# An antibody Fv against a helical face of mosquito glutathione transferase

A single tryptophan stands out among the helical residues that form this site on a mosquito (Culicidae) glutathione transferase. The binder facing it is an antibody Fv.

Target sequence: MIYLVDKYGKDDSLYPRDPQRRAVINQRLFFDMGTLYQRFADYYYPQMFEGAAENPDAYTKIGDALGFLECFLEGQTFVAGGDSLSLADLSLLASLTTFEVAGYDISEFKNVSAWYGRIQKIAPGADLNKSWAEAARPLFDKVKKQQ

Starting Fv: VH: QVQLQQSGPGLVKPSGTLSLTCAVSGASYRHLVDYSWVRQSPGRGLEWIGGILFGRRTFYSPSLKSRVTMSVDQPKNQFSLHLTSVTAADTAVYYCARGDFLGVYWGQGTLVTVSS VL: DIQLTQSPSSLSVSVGDRVTITCRASQATSNGVAWYQQKPGKAPKLLLYATSSLQSGVPSRFSGSGSGTDFTLTISSLQPEDFATYYCQHFGFEGFFGGGTKVEIK

Modelled complex:
Amino acid sequence: MIYLVDKYGKDDSLYPRDPQRRAVINQRLFFDMGTLYQRFADYYYPQMFEGAAENPDAYTKIGDALGFLECFLEGQTFVAGGDSLSLADLSLLASLTTFEVAGYDISEFKNVSAWYGRIQKIAPGADLNKSWAEAARPLFDKVKKQQ
Amino acid sequence: QVQLQQSGPGLVKPSGTLSLTCAVSGASYRHLVDYSWVRQSPGRGLEWIGGILFGRRTFYSPSLKSRVTMSVDQPKNQFSLHLTSVTAADTAVYYCARGDFLGVYWGQGTLVTVSS
Amino acid sequence: DIQLTQSPSSLSVSVGDRVTITCRASQATSNGVAWYQQKPGKAPKLLLYATSSLQSGVPSRFSGSGSGTDFTLTISSLQPEDFATYYCQHFGFEGFFGGGTKVEIK
């Protein structure tokens, strides 16, 4: 990702040099890894890889995390604000693509749904990202059948 | 630009442990990437050793599973391979690879020779 | 485990030829395969993923097709830079490789 930012001058738009812009982008990246995707993994991975029973409390926490993302997107085109795509959008696009393949319904989160539709159309590598996530569909389909 | 730089000894004694490290440089997001190790014996094809799926789950080739471990050191942006109880059959060029949705990035390759 | 069998193991071809390489999986896979090009002394380069999707920056003369157990890489008109060894890889969490196909000038 940052390879595009550093090599061609235009790459600065994904990870701008301004420290305040980077602080917001970094916060969104940490939110993705440590809260949003972590809660998704806490629910799905025990079922996929360990044969565990469903944990409804873990499922509820995913929705809470999407609620935080909904707030970040209030009045914003891009998840870290500003006028252009950033690394935060790319990271969260990868997470949401995996949510979609897993069958998690995001439709109640209107800002998230609208953002997801926009970013899929403009993000570099969106097709490869979708293909990587689709490779895991058989594992998620197994979880759906067990529920 | 994301670049992968391999390090580790190129000579390992039989019954010893092969240990390689792959350092990732360039700024990048660090989850939902696939890390993998692949080897290629002289004059032979590519052999998948193992990978880290979704950045969180490790899978190993069944033929190597009993002797291999892989790990990620997130603070250092590095991932590593350890293969124990090596024999001459483990002599190969070892590659690290990192996949994200922009493509697959490979290390430069490290020839590891198992010899007394 | 999914085992991948490539054929042929080698080809002797001329610039401009149409090249077809096959990859057969030991069991059906909905994930399909990726295709890589490798030149001597170099790491592999991704050409196609998910059976038929062309990686960014790869010329359109490369194409892929197939489903179930049978997958094909086609080079529509071989160029001098296409002499290399080609590998299929299972496009999934277990990334097993085929045995390779060496494409040589002759």

All structures and binding effects described here are predicted by computation, not measured at the bench. Binder residues carry the prefix VH or VL and are numbered sequentially along each chain; unprefixed residues belong to the target. Each candidate is compared with its parent, the best design so far.

## The heavy-chain loops

Once VH L53V + VH L102P is introduced, the Fv is predicted to bind far more loosely. In the parent, VH L102 rests against L4 and P124, while VH L53 grazes F49. The candidate has no reliable pose. Proline may distort CDR-H3, but the mutations cannot be judged separately, and both are dropped.

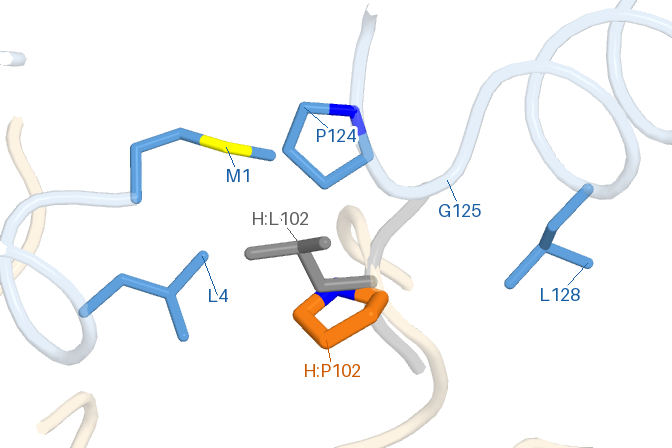
VH L102P is overlaid on the parent's pose near L4 and P124, with the old side chain gray, the new one orange and target residues blue. In every panel, a dashed line is a polar contact in that particular model; the discussion ignores those that don't recur across predictions.

With VH R30Y + VH G99H, predicted affinity increases. Neither original residue makes a steady contact, whereas VH Y30 reaches S91 and VH H99 lies against the tryptophan, W132. The added ring surfaces plausibly outweigh the loss of a backbone hydrogen bond from VH D100 to W132. This candidate becomes the parent.

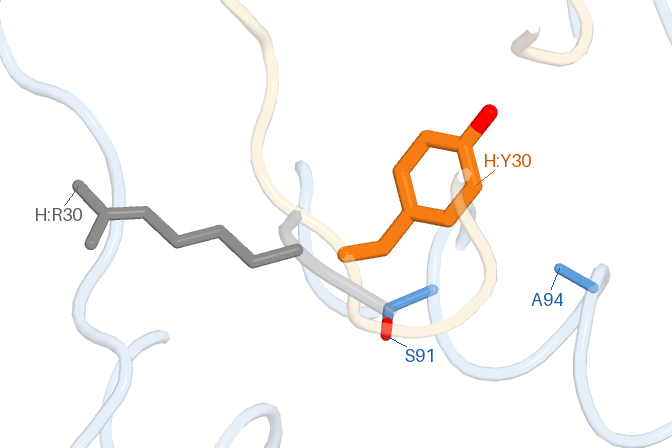
VH R30Y is shown beside S91 and A94, with the earlier binder overlaid on the new pose.

For binding, VH F101P + VL F93A is predicted to be highly detrimental. VH F101 spans L90, P124, G125 and N129, of which proline keeps only N129. VL F93 covers A135, A136 and L139, while alanine holds none. Removing both rings probably uncovers nonpolar surface, and the pose shifts. The parent stands.

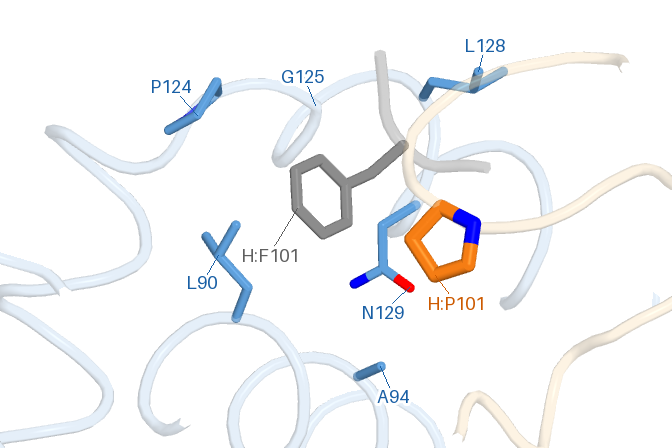
VH F101P is shown among L90, P124, G125 and N129.

## Along the tryptophan helix

If VH D34R + VL S30K + VL F93Y were made, binding would be expected to stay about the same. VH R34 gains contact with W132, VL Y93 only brushes A135, and VL 30 remains unengaged. The pose shifts, trading the hydrogen bond between VH H31 and D32 for one between VH Y30 and N129. Gains and losses appear to cancel, and nothing is kept.

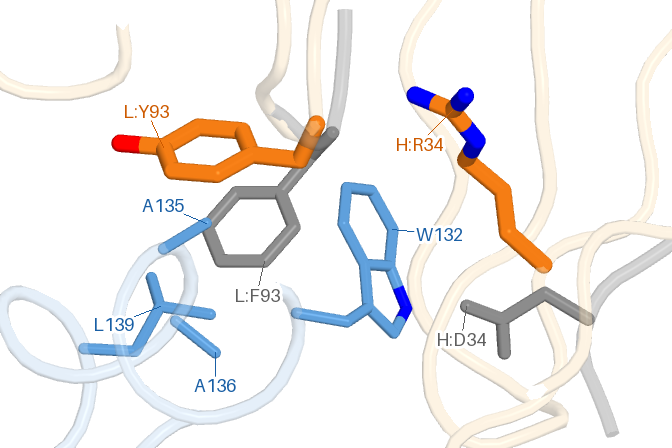
VL F93Y and VH D34R are shown with W132, A135, A136 and L139.

VL Y49G + VL G92D, set against the parent, is far weaker in prediction. VL Y49, a framework residue, lies across D127, L128 and S131, and VL G92 just reaches A135. No dependable pose emerges. Loss of the tyrosine ring is a likely cause, though a carboxylate near A135 could also cost. The pair is discarded.

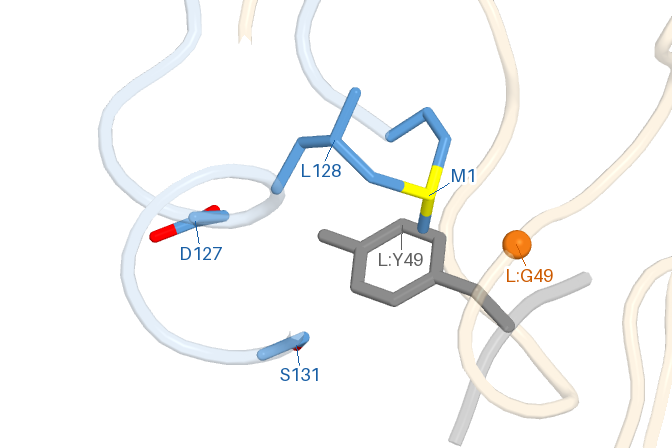
VL Y49G is shown opposite D127, L128 and S131.

The computed consequence of VH F54Y + VH H99V + VL F91A is greatly weakened binding. VH 54 exchanges packing on A136 and L139 for glancing contacts, including Y37 and Y45. VL 91 loses S131 and W132, although VH V99 still meets W132. Thinner aromatic coverage of this helix may explain the result. The parent is retained.

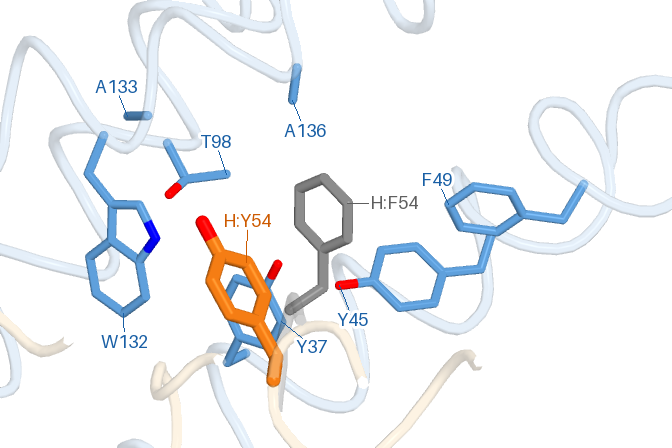
VH F54Y is shown with Y37, Y45, W132 and A136.

## From the central helices to the rim

Once VH L32S + VH D34E + VH R56V is in place, the modelled Fv binds more loosely. Serine gives up the contacts of VH L32 with Y37, A94 and S95. VH E34 merely skims W132, and VH V56 preserves contact with Y45 in a shifted pose. The missing leucine bulk is a plausible cause, and none of the three is kept.

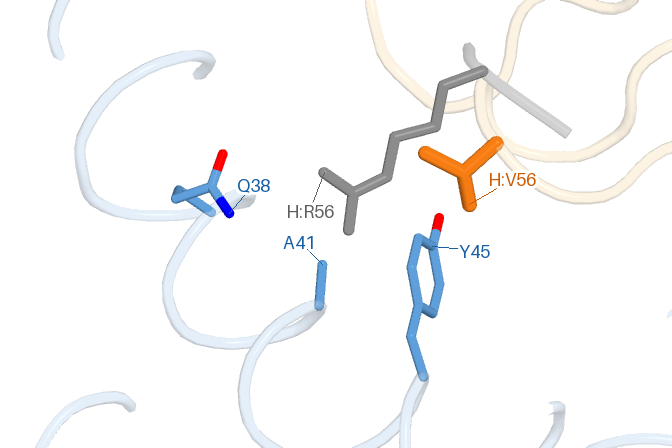
VH R56V is shown near Q38, A41 and Y45.

In the event of VH F101N + VL Y49F, affinity is expected to decrease. VH N101 hydrogen-bonds to N129 but abandons L90, P124 and G125. VL F49 keeps L128 and S131 while losing D127. The new polar bond apparently does not repay the lost packing, so the parent remains.

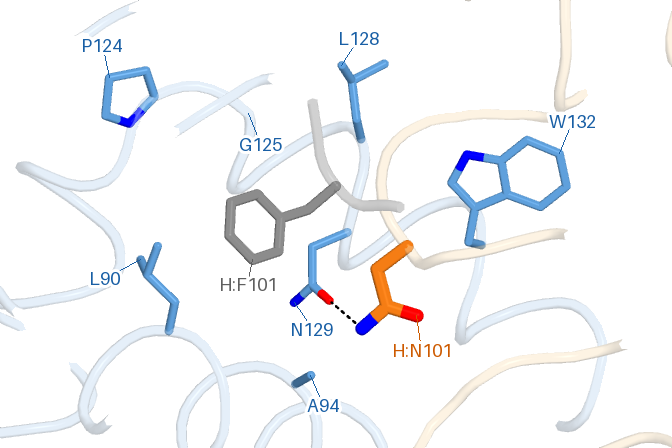
VH F101N is shown with L90, P124, G125 and N129.

For binding to the target, VH S28F + VL S53K is predicted to be beneficial. Neither serine has a steady partner. VH F28 now packs against Y8 and L87, and the long side chain of VL K53 hydrogen-bonds to S131, whose backbone also gains a bond from VL N31. The gain seems to come from a wider footprint, and both mutations are carried forward.

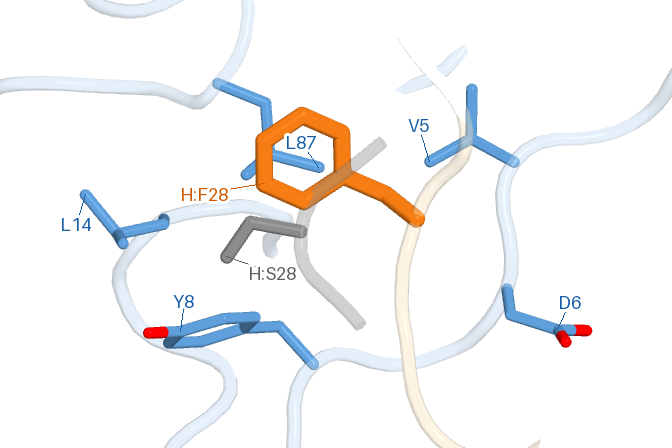
VH S28F is shown near V5, Y8 and L87.

If VH Y29A + VL Y49G were made, modelled binding would be severely compromised. VH 29 only exchanges a faint contact with M33 for one with L29. VL G49, however, loses D127, L128 and S131, including a hydrogen bond to the L128 backbone, and VL K53 also releases S131. This again suggests that VL Y49 matters, without isolating it. The candidate is dropped.

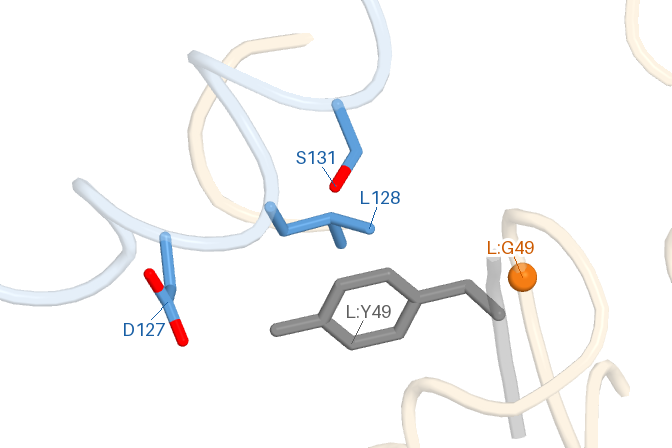
VL Y49G is shown beside D127, L128 and S131.

VH L102K + VH G103A, compared with the parent, is predicted to be far weaker. VH L102 lies against Y8 and P124 and VH G103 grazes L128, but neither replacement holds a contact, and the Fv docks differently. A charge may suit this nonpolar patch poorly, or the loop may need glycine's flexibility. The parent stays.

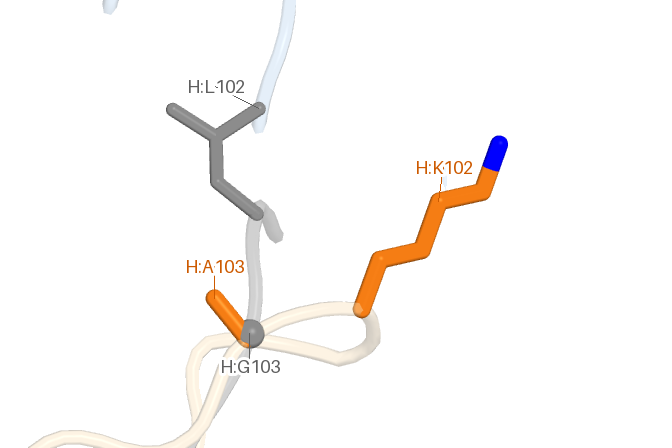
VH L102K and VH G103A are shown with the earlier binder overlaid on the new pose.

## The flanks of the site

The predicted consequence of VH F28I + VH R57F is roughly preserved binding. VH I28 keeps L87 and exchanges Y8 for V5. VH F57 forfeits arginine's salt bridge with E50 but adds Y45 to its contact with F49. Both flanks seem to accept alternative hydrophobic packing, and the parent is unchanged.

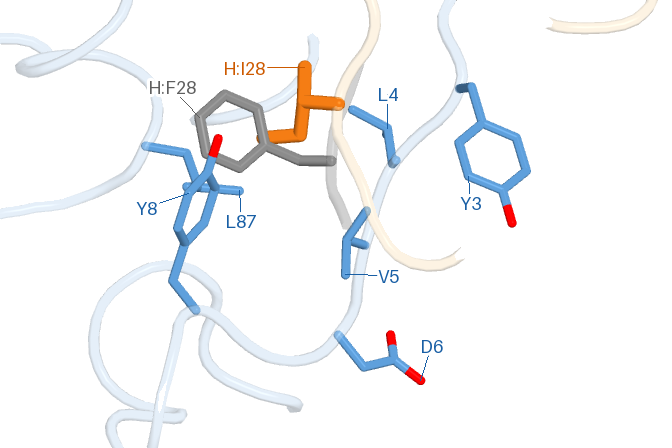
VH F28I is shown among V5, Y8 and L87.

Once VL N31H + VL F91I is introduced, the Fv is expected to bind more loosely. VL 31 moves its hydrogen bond from the backbone of S131 to that of E134. VL I91 loses W132 and only brushes S131 and A135, while VL Y49 and VL K53 lose their hydrogen bonds. A branched side chain may substitute poorly for the flat ring. Neither mutation is kept.

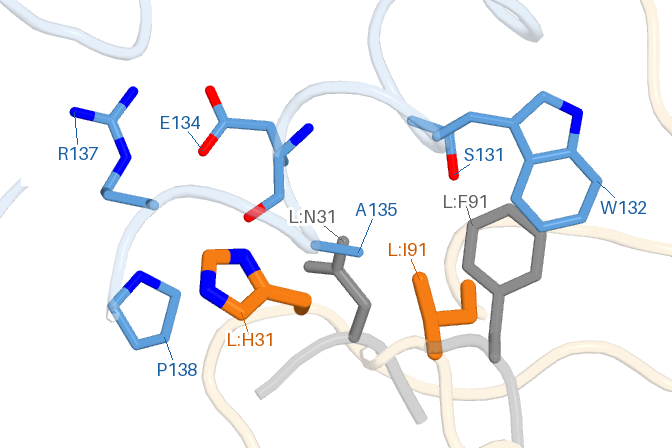
VL N31H and VL F91I are shown with S131, W132, E134 and A135.

With VH R57I + VL K53S, computed affinity stays about level. VH I57 lies against Y45 and F49 without the E50 salt bridge, and VL S53 gives up the bond to S131. Neither polar contact appears indispensable, although the added packing may mask a loss. The parent continues.

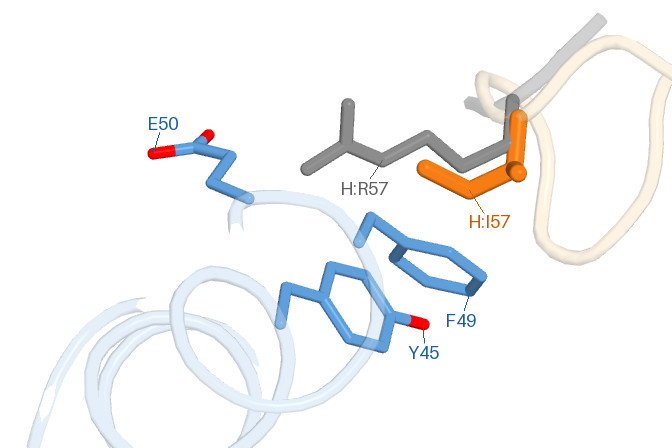
VH R57I is shown beside Y45, F49 and E50.

For binding, VH A27G + VL K53L + VL G92L is predicted to be detrimental. VH 27 remains marginal, VL L53 cannot hydrogen-bond through its side chain to S131, and VL L92 gains firmer contact with A135. Elsewhere, VH D34 loses a hydrogen bond to W132, and VH F101 loses L93 and A94. The contacts single out no cause, and the set is discarded.

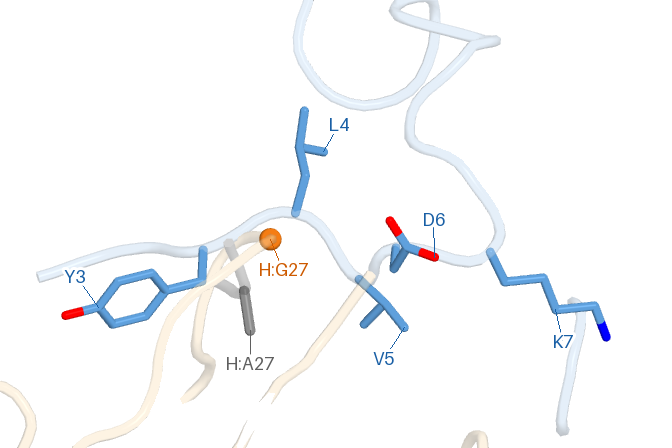
VH A27G is shown near V5, D6 and K7.

## Heavy-chain contacts with aromatic residues

If VH G26Y + VH L102Y were made, predicted binding would be essentially untouched. VH Y26 finds no steady partner where glycine skims K7, Y8 and G9. VH Y102 loses Y8 but retains P124, suggesting that another large, uncharged residue is tolerated here. The parent is kept.

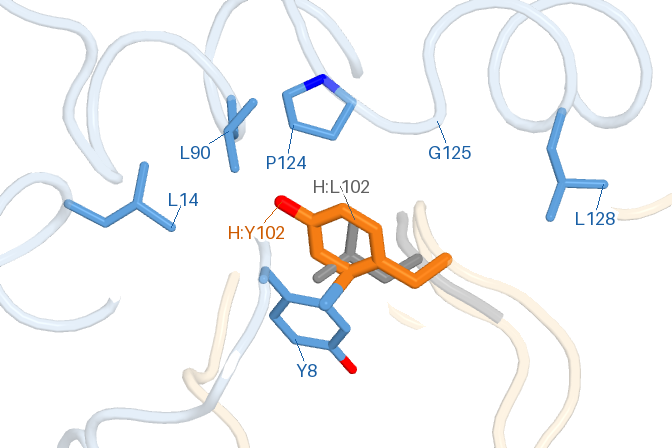
VH L102Y is shown with Y8, L90 and P124.

VH D34L + VH F54L + VL E94Q, set against the parent, is stronger in prediction. VH L34 packs against W132 without aspartate's hydrogen bond. VH L54 leaves A136 and L139 and sits against Y45 and F49, while VL 94 remains out of steady contact. The pose shifts, and VH Y30 gains hydrogen bonds to D32 and the M33 backbone. Either a nonpolar neighbor for the indole or the reseating of CDR-H1 could contribute. All three mutations are kept.

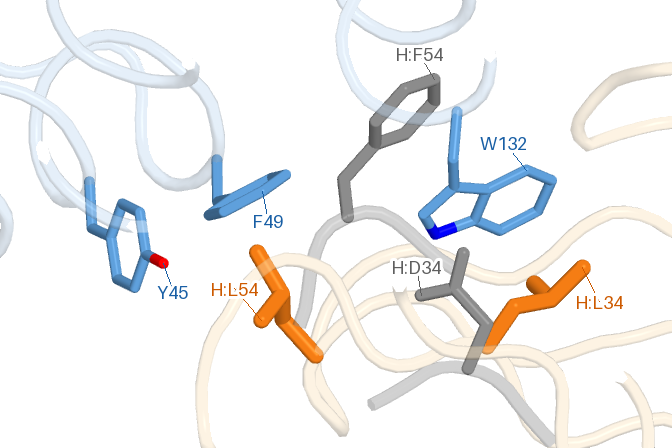
VH F54L and VH D34L are shown with Y45, F49 and W132, the earlier binder overlaid on the new pose.

## The interface as a whole

This last candidate is the best overall. It carries VH S28F + VH R30Y + VH D34L + VH F54L + VH G99H + VL S53K + VL E94Q and is predicted to bind far better than the starting Fv, with a confidently modelled interface.

Final Fv: VH: QVQLQQSGPGLVKPSGTLSLTCAVSGAFYYHLVLYSWVRQSPGRGLEWIGGILLGRRTFYSPSLKSRVTMSVDQPKNQFSLHLTSVTAADTAVYYCARHDFLGVYWGQGTLVTVSS VL: DIQLTQSPSSLSVSVGDRVTITCRASQATSNGVAWYQQKPGKAPKLLLYATSKLQSGVPSRFSGSGSGTDFTLTISSLQPEDFATYYCQHFGFQGFFGGGTKVEIK

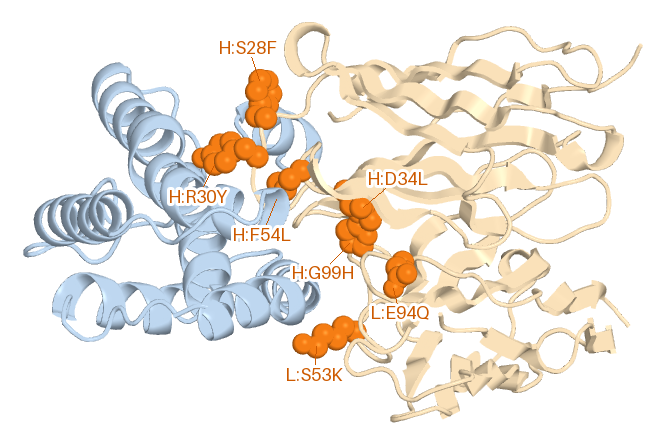
The whole complex is shown with the target pale blue, the binder pale orange and side chains that differ from the start as orange spheres.

Because mutations come in groups, preferences at single positions are inferences. The predictions favor enclosing W132 with rings and nonpolar side chains: VH L34, VH H99, VL F91 and VL F93. Nearby, they favor tyrosine at VL 49 across D127, L128 and S131, phenylalanine at VH 101 against A94 and N129, and leucine at VH 32, now against T98, A133 and A136. Polar rings at VH 30 and VH 31 suit D32, S91 and S95, while leucines at VH 53 and VH 54 cover the patch formed by Y45 and F49. VH 28 accepts either phenylalanine or isoleucine, and VH 57 tolerates charged or hydrophobic residues.

The predictions disfavor shrinking VL Y49, VL F91, VL F93, VH F101 or VH L32, placing proline in CDR-H3, and introducing lysine at VH 102 together with alanine at VH 103. Above all, they favor preserving the packing along the tryptophan helix while giving unengaged positions side chains that reach the target.